Q: The target is sn-1-specific diacylglycerol lipase ABHD11: MLYSKIEGEGKPLLILHGFLGMSDNWKTLANQYVSNGFEVHSIDLRNHGRSFHSEVFNYEIMVDDVLKYCQFKNLKNINLMGHSMGGKVAMLFAVLHPNITDKLIVADIGTKFYPQHHQQILAGLNAVDFSKNPSRSDVEGILSDYISDLGTRQFLLKNLYWETPEHLAFRFNLKVLTANIDEVGKALSDGFVYKKPAFFIRGGHSNYILDADFEGIKNHFPAATFDTIPNAGHWLHAENPALFLEQTLRFLNLVLST

The starting nanobody, numbered sequentially along its chain, is: QVQLQESGGGLVQAGGSLRLSCAASGTFNRYYIIGWYRQAPGKQREWVAGITDFGNINYADFVKGRFTISRDNAKNTVFLQMNSLKPEDTAVYYCNRRPIVKSGGPEPWGKGTQVTVSS

Predicted structure:
């Protein structure tokens, strides 16, 4: 069973983090969705955060994990939001289980194939030797040699925790995620369609969703709408949380005419 | 590996009908779609219709009401019933199985089955 932090009452809103993320990334925004009348489920996907570790890691099984979570919690009609890898899981869940999905929000990821682009991140993470008892500052220093973007380093460093009182570890299953990184970039196959409302939101400085991608996205999500956070990159929900909240709430509060 | 064989093409007059078959051998993974594509001379291959392992069906807009996709699980065969055929439907028709996610590499295609609709 996936770990989640559940807050508030109202229409369920499930939030799926990106690759190497966790539910903690969404704490501030989750509180704001709660204040707007949602029951928020901030989920840790398999091999991430406080969820179980497994040698099996692919999109199909991650969709099954979310389905089992919904069944266990007796959730029959949800709003679903995902960022990056979590956005791909959310898209796949919506096309496979449209009867329990109401509204879909996808943050800064498209339906296309993404060539491997995590090599420097994984190299930095694998360069950390926890057997030498590095401090948080030591880990940050090692990551800065591989990863120049401060936002990315801050995002990854949130995964450090005291595994014992004496040494740090990463919460995510680095070995399995490294071994299965080719899965993360996979595209949706032709012919899978979700016809209910979907909202794709991108960072204006991000290249994950280009204007040229809109047609391919609409082939899978014909009711898709798009918006941009003009001064944000890939971590748009952290870089401009106020505008992210405003745009996503506007979508979540739409009344379906059927 | 899963092998797919298209059959059932032929020559028909406009307004006529054909039934295409897509016979599969091998083992299917979970979460897949078996779909029909077509390619007319000088044009790009285009989606026609598909049926998922869960029974969900999707048609291209140009097909609306004229074609019906179905599956015979006992024979491991997917059918495309094409009614009210038009000359514009003249193409080679291909079937293909796709998992829900795919890599960026090239996908194999069979030889297809020719459909020719005369006016």
């Amino acid at each position: 069973m996936l770990y989640s932090k559940i807050e508030g009452e109202g229409k369920p809103l499930l939030i799926l983090h990106g690759f190497l993320g966790m539910s903690d990334n969404w704490k501030t925004l989750a509180n704001q969705y709660v204040s707007n009348g949602f029951e928020v489920h901030s989920i840790d996907l398999r091999n991430h955060g406080r969820s179980f570790h497994s040698e099996v890691f692919n999109y199909e099984i991650m969709v099954d994990d979310v389905l089992k979570y919904c069944q266990f919690k007796n959730l029959k009609n949800i709003n679903l939001m995902g960022h990056s890898m979590g956005g791909k899981v959310a898209m796949l869940f919506a096309v496979l289980h449209p009867n329990i999905t109401d509204k879909l929000i996808v943050a800064d990821i498209g339906t296309k194939f993404y060539p491997q682009h995590h090599q420097q991140i994984l190299a930095g993470l694998n360069a950390v030797d926890f057997s030498k008892n590095p401090s948080r500052s030591d880990v940050e220093g090692i990551l800065s040699d591989y990863i120049s973007d401060l936002g990315t380093r801050q995002f990854l460093l949130k995964n450090l925790y005291w595994e014992t009182p004496e040494h740090l570890a990463f919460r995510f299953n680095l070995k399995v995620l490294t071994a299965n990184i080719d899965e993360v970039g996979k595209a949706l196959s032709d012919g899978f369609v979700y016809k209910k409302p979907a909202f794709f939101i991108r960072g204006g400085h991000s290249n994950y969703i280009l204007d040229a991608d809109f047609e391919g996205i609409k082939n899978h999500f014909p009711a898709a709408t798009f918006d941009t956070i003009p001064n944000a990159g890939h971590w748009l929900h952290a870089e401009n949380p106020a505008l992210f909240l405003e745009q996503t709430l506007r979508f979540l509060n739409l009344v379906l005419s059927t | 590996q899963v092998q797919l064989q298209e059959s059932g093409g032929g020559l028909v007059q406009a307004g006529g009908s054909l039934r295409l078959s897509c016979a599969a051998s091998g083992t299917f993974n979970r979460y897949y779609i078996i779909g029909w594509y077509r390619q007319a001379p000088g044009k790009q291959r285009e989606w026609v219709a598909g049926i998922t392992d869960f029974g969900n069906i999707n048609y291209a807009d140009f097909v609306k009401g004229r074609f019906t996709i179905s599956r015979d699980n006992a024979k491991n065969t997917v059918f495309l019933q094409m009614n009210s055929l038009k000359p514009e439907d003249t193409a080679v028709y291909y079937c293909n199985r796709r998992p829900i996610v795919k890599s960026g590499g090239p996908e194999p295609w069979g030889k297809g089955t020719q459909v020719t609709v005369s006016s």

A: All structures and effects described here come from computation, not from experiment.

Q: Would I to Y at position 100 hurt the binder's grip on the target?

A: No, it is predicted to improve it. This CDR3 residue lies against target E60, L92, L96 and F192 and hydrogen-bonds to S189, and tyrosine keeps all of that. Its ring may fill this largely hydrophobic site better, even though binder Y31, V101 and K102 each lose a contact. The variant becomes the baseline.

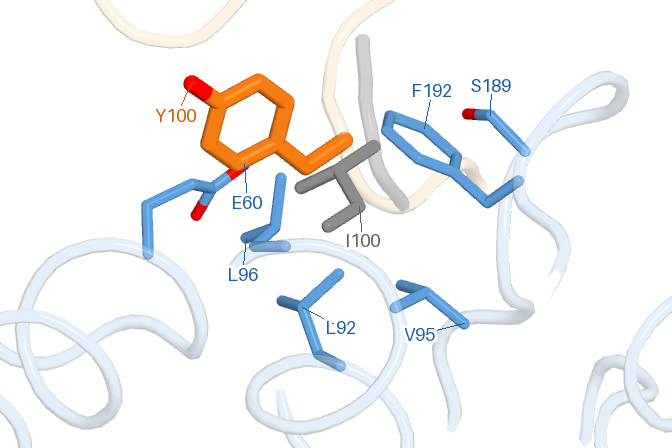
I to Y at position 100, with the old side chain gray, the new one orange, and target residues including E60, L92, L96 and F192 blue. These views use one predicted model apiece and draw its polar contacts as dashes; the discussion ignores those that don't recur across predictions.

Q: How does F to N at position 54 compare with the baseline?

A: It probably outperforms it. In CDR2, phenylalanine rests on target L96, whereas asparagine hydrogen-bonds to that residue's backbone. Nearby, binder N56 gains a bond to the backbone of target V95, and binder I33 gains contact with target G191. A small polar group seems to suit this backbone edge. N54 is carried forward.

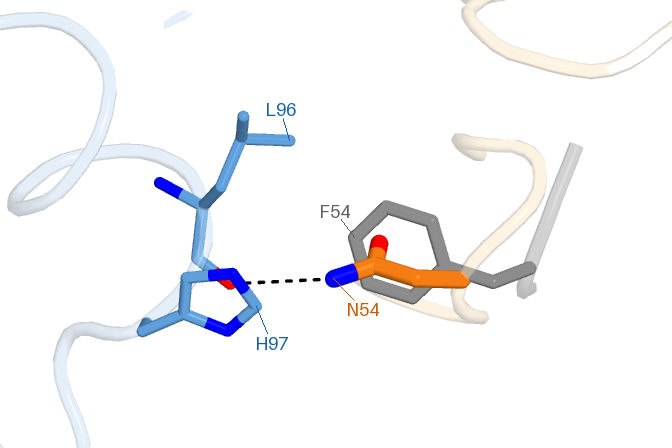
F to N at position 54, beside target L96 and H97.

Q: What's the binding outcome of V to S at position 101?

A: No meaningful shift is predicted. Valine in CDR3 touches target Y59, K186 and A187. Serine gives up A187 but hydrogen-bonds to target E60, while binder Y100 gains a backbone bond to E60 and loses contact with target L92. The polar gains plausibly offset the lost packing. The baseline keeps valine.

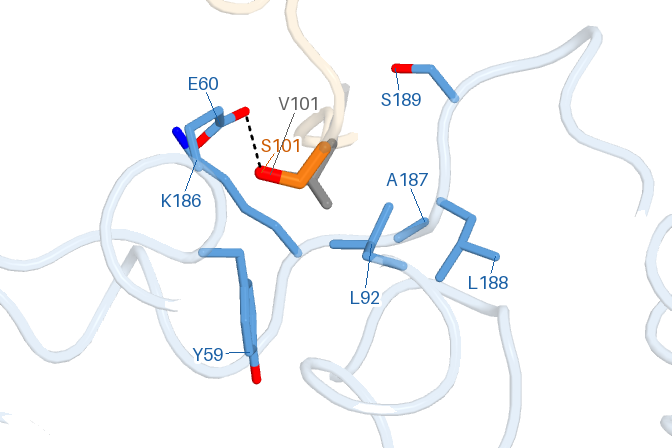
V to S at position 101, among target Y59, E60, K186 and A187.

Q: Is Y to R at position 100 a gain, a loss or neutral for binding?

A: A large predicted loss. Arginine reaches the same target residues as tyrosine, but puts a charge beside L92, L96 and F192, a cost that nearby E60 apparently cannot repay. Binder R98 also loses a salt bridge to target D190. Tyrosine stays.

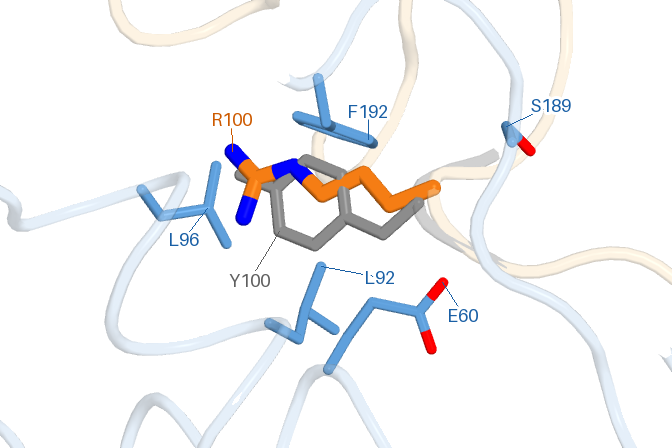
Y to R at position 100, with target E60, L92, L96 and F192.

Q: Would going back from Y to I at position 100 weaken the grip?

A: Yes, the modelled binding weakens. Isoleucine has the same partners as tyrosine. Binder Y31 picks up target V63, L96 and H97, while binder N56 loses a bond to the L96 backbone. The result agrees with the first variant and again suggests that the ring fits better, so Y100 remains.

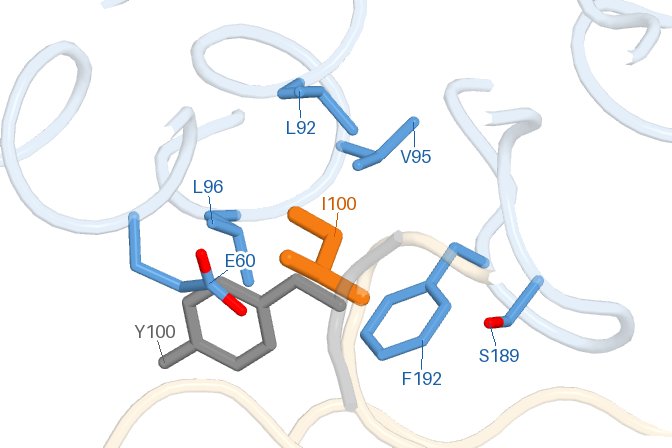
Y to I at position 100, near target L92, V95, L96 and F192.

Q: Evaluate T to W at position 52 against the baseline.

A: It probably underperforms. Threonine in CDR2 sits against target F192, and tryptophan adds G191. However, binder I33 loses G191, and binder N54 and N56 lose their bonds to the backbone of target L96 and V95. The bulky ring seems to displace its neighbors. Threonine is retained.

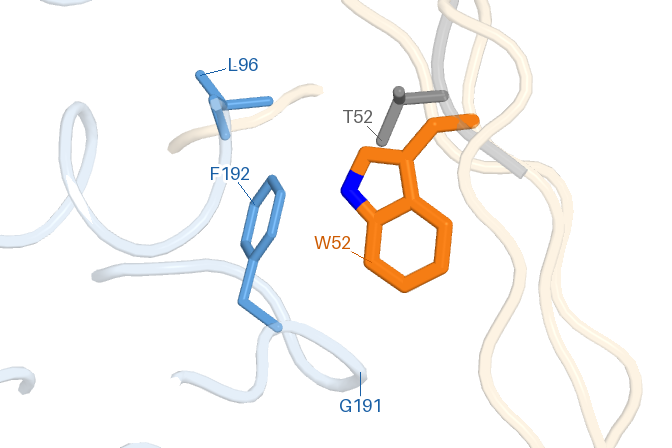
T to W at position 52, next to target L96, G191 and F192.

Q: What does R to K at position 30 do to binding?

A: The prediction shows no real change. Either side chain at this CDR1 position forms a salt bridge with target D64, so the two positive groups appear interchangeable here. The baseline keeps arginine.

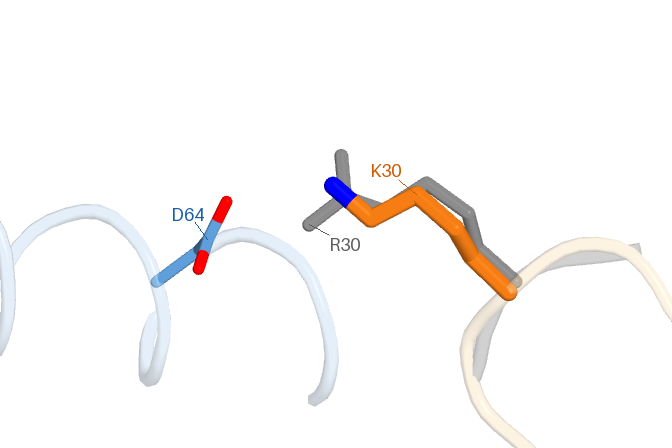
R to K at position 30, with target D64.

Q: Label T to K at position 52 as a gain, a loss or neutral.

A: A loss, and a steep one in the model. Lysine keeps target F192 and reaches L96, but the bonds from binder N54 and N56 to the target backbone disappear. Its length probably crowds the site, and a charge between two hydrophobic residues may add to the cost. T52 stays.

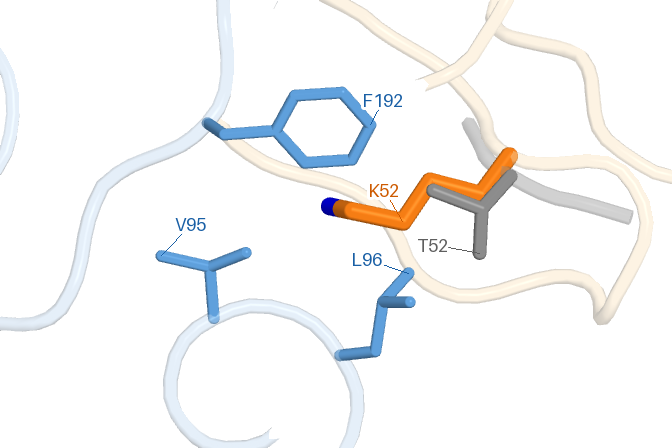
T to K at position 52, among target V95, L96 and F192.

Q: Would P to H at position 99 hurt the binder's hold?

A: No, binding should hold steady. This CDR3 residue hydrogen-bonds to target S189 through its own backbone, and does so with either proline or histidine. That may be why the side chain matters little. Proline remains.

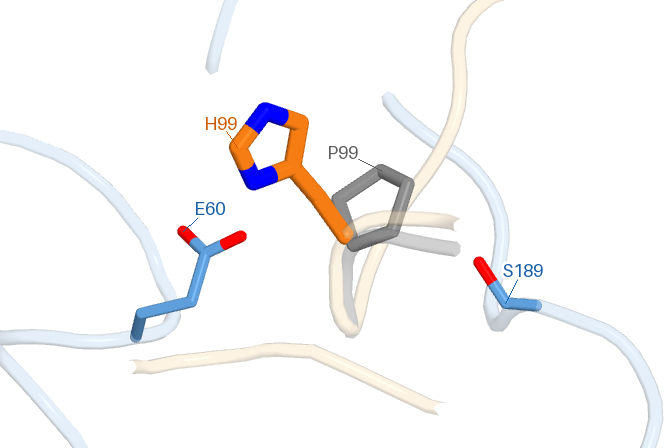
P to H at position 99, near target E60 and S189.

Q: How does V to I at position 101 measure up to the baseline?

A: It probably falls short. Isoleucine keeps valine's contacts with target Y59, K186 and A187 and adds L92 and L188, but binder N54 loses its bond to the L96 backbone. Since the smaller serine is tolerated, the extra bulk may be nudging the binder out of position. Valine stays.

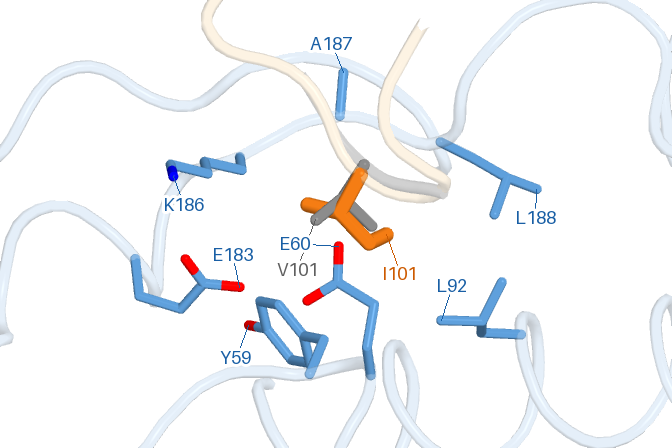
V to I at position 101, surrounded by target Y59, L92, K186, A187 and L188.

Q: What's the outcome for binding of Y to K at position 31?

A: No meaningful shift is expected. Tyrosine in CDR1 lies against target E60 and D64 and hydrogen-bonds to D64, whereas lysine only grazes E60. Binder R30 trades its D64 salt bridge for ones with target E60 and E183, also approaching the like-charged K186. Binder N54 and N56 lose their bonds to the target backbone. The new bridges may compensate, though the contacts do not clearly explain the tie. Y31 is kept.

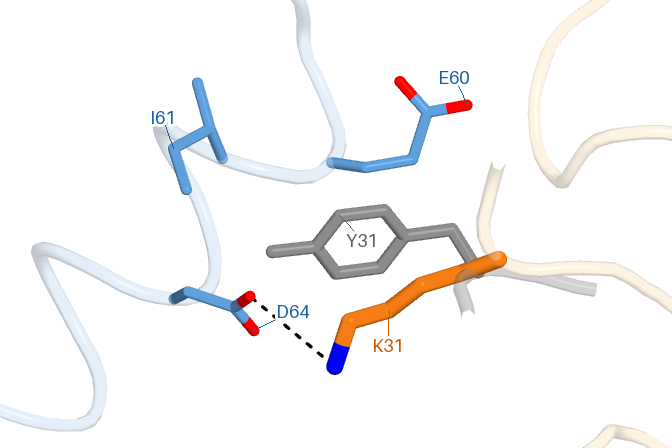
Y to K at position 31, beside target E60, I61 and D64.

Q: Does Y to N at position 100 count as a gain, a loss or neutral?

A: A large computed loss. Asparagine still touches target E60, L92 and F192, but loses L96 and one hydrogen bond to S189. The bridge from binder R98 to target D190 also goes. A short polar side chain probably leaves the hydrophobic site poorly filled. The baseline is unchanged.

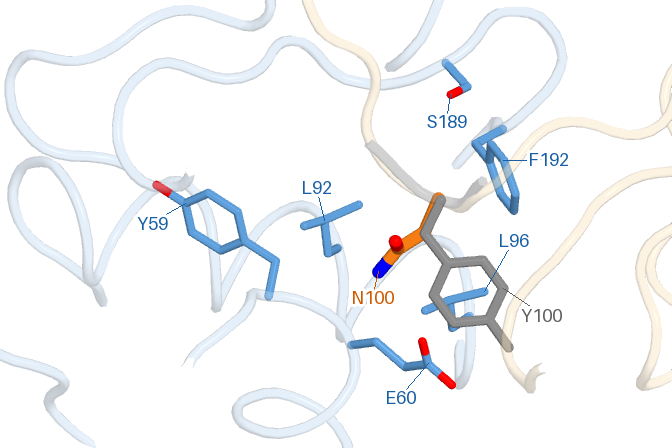
Y to N at position 100, with target E60, L92, L96, S189 and F192.

Q: Would I to F at position 33 loosen the grip?

A: Yes, it is predicted to weaken binding sharply. Isoleucine in CDR1 fits against target G191 and F192. Phenylalanine also reaches D190, but binder N58 loses its hydrogen bond to the G191 backbone. The ring may be too large to let this target loop sit close. Isoleucine stays.

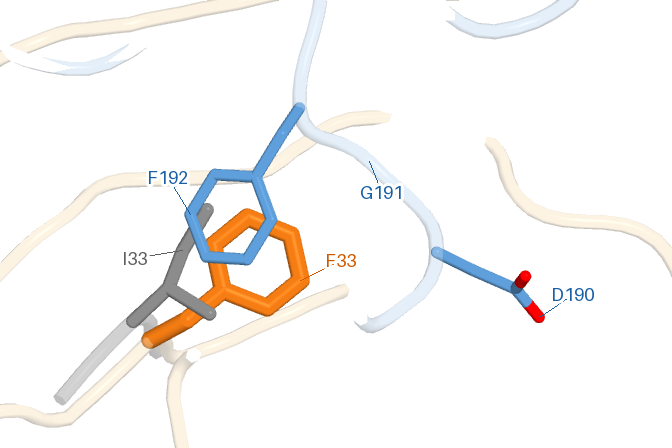
I to F at position 33, against target D190, G191 and F192.

Q: Evaluate N to V at position 56 relative to the baseline.

A: It probably does better. Asparagine in CDR2 hydrogen-bonds to the backbone of target V95 and L96, and valine replaces those bonds with nonpolar contact on L96. Covering the leucine may be worth more than polar bonds that water could also supply. This variant becomes the baseline.

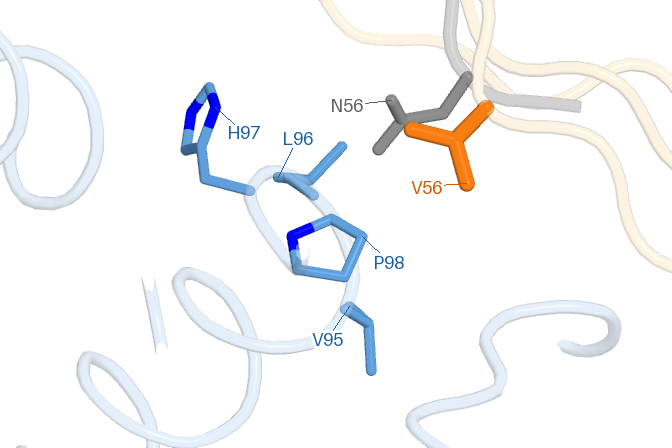
N to V at position 56, near target V95, L96, H97 and P98.

Q: What's the binding outcome of T to L at position 52?

A: A large predicted reduction. In this baseline, threonine touches both target L96 and F192. Leucine keeps only F192, and binder V56 loses L96 too. Uncharged leucine fares poorly, as tryptophan and lysine do, which suggests that space is the shared problem, though loss of threonine's hydroxyl could also matter. T52 is kept.

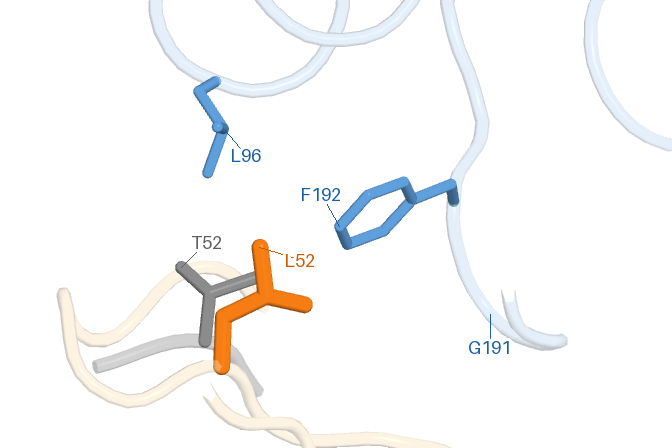
T to L at position 52, alongside target L96, G191 and F192.

Q: Which design comes out best overall?

A: The one combining I to Y at position 100, F to N at position 54 and N to V at position 56. It is predicted to bind far better than the starting nanobody, and its modelled interface is confident.

Its sequence is: QVQLQESGGGLVQAGGSLRLSCAASGTFNRYYIIGWYRQAPGKQREWVAGITDNGVINYADFVKGRFTISRDNAKNTVFLQMNSLKPEDTAVYYCNRRPYVKSGGPEPWGKGTQVTVSS

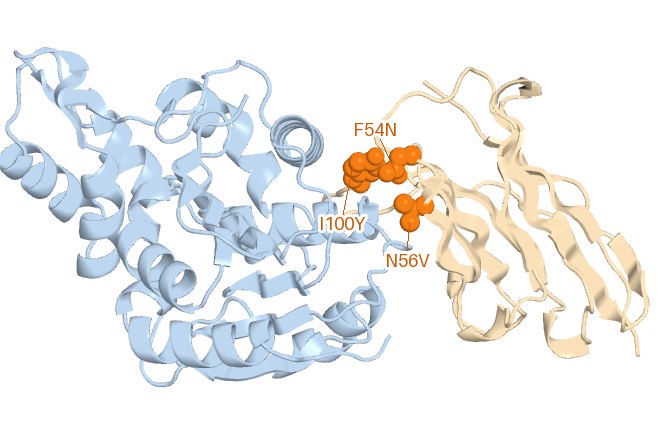
The final complex, with the target pale blue, the binder pale orange and the side chains that differ from the start as orange spheres.

Q: What does this target want from a binder?

A: The predictions favor an aromatic residue at binder position 100, against target L92, L96 and F192. Tyrosine does best, isoleucine less well, and arginine or asparagine far worse. Around it, the backbone of binder residues 99, 100 and 102 hydrogen-bonds to target S189 and A187.

In CDR2, they favor compact side chains around target L96: threonine at 52, polar asparagine at 54 for the backbone, and nonpolar valine at 56 for packing. Binder I33 and N58 hold the target loop at G191. Either arginine or lysine at 30 pairs with target D64, and positions 31 and 99 tolerate the substitutions tried.

The changes to avoid are extra bulk at binder positions 33, 52 and 101, and charged or short polar side chains at 100. Larger residues there often touch more of the target, yet their neighbors lose contacts and predicted binding falls.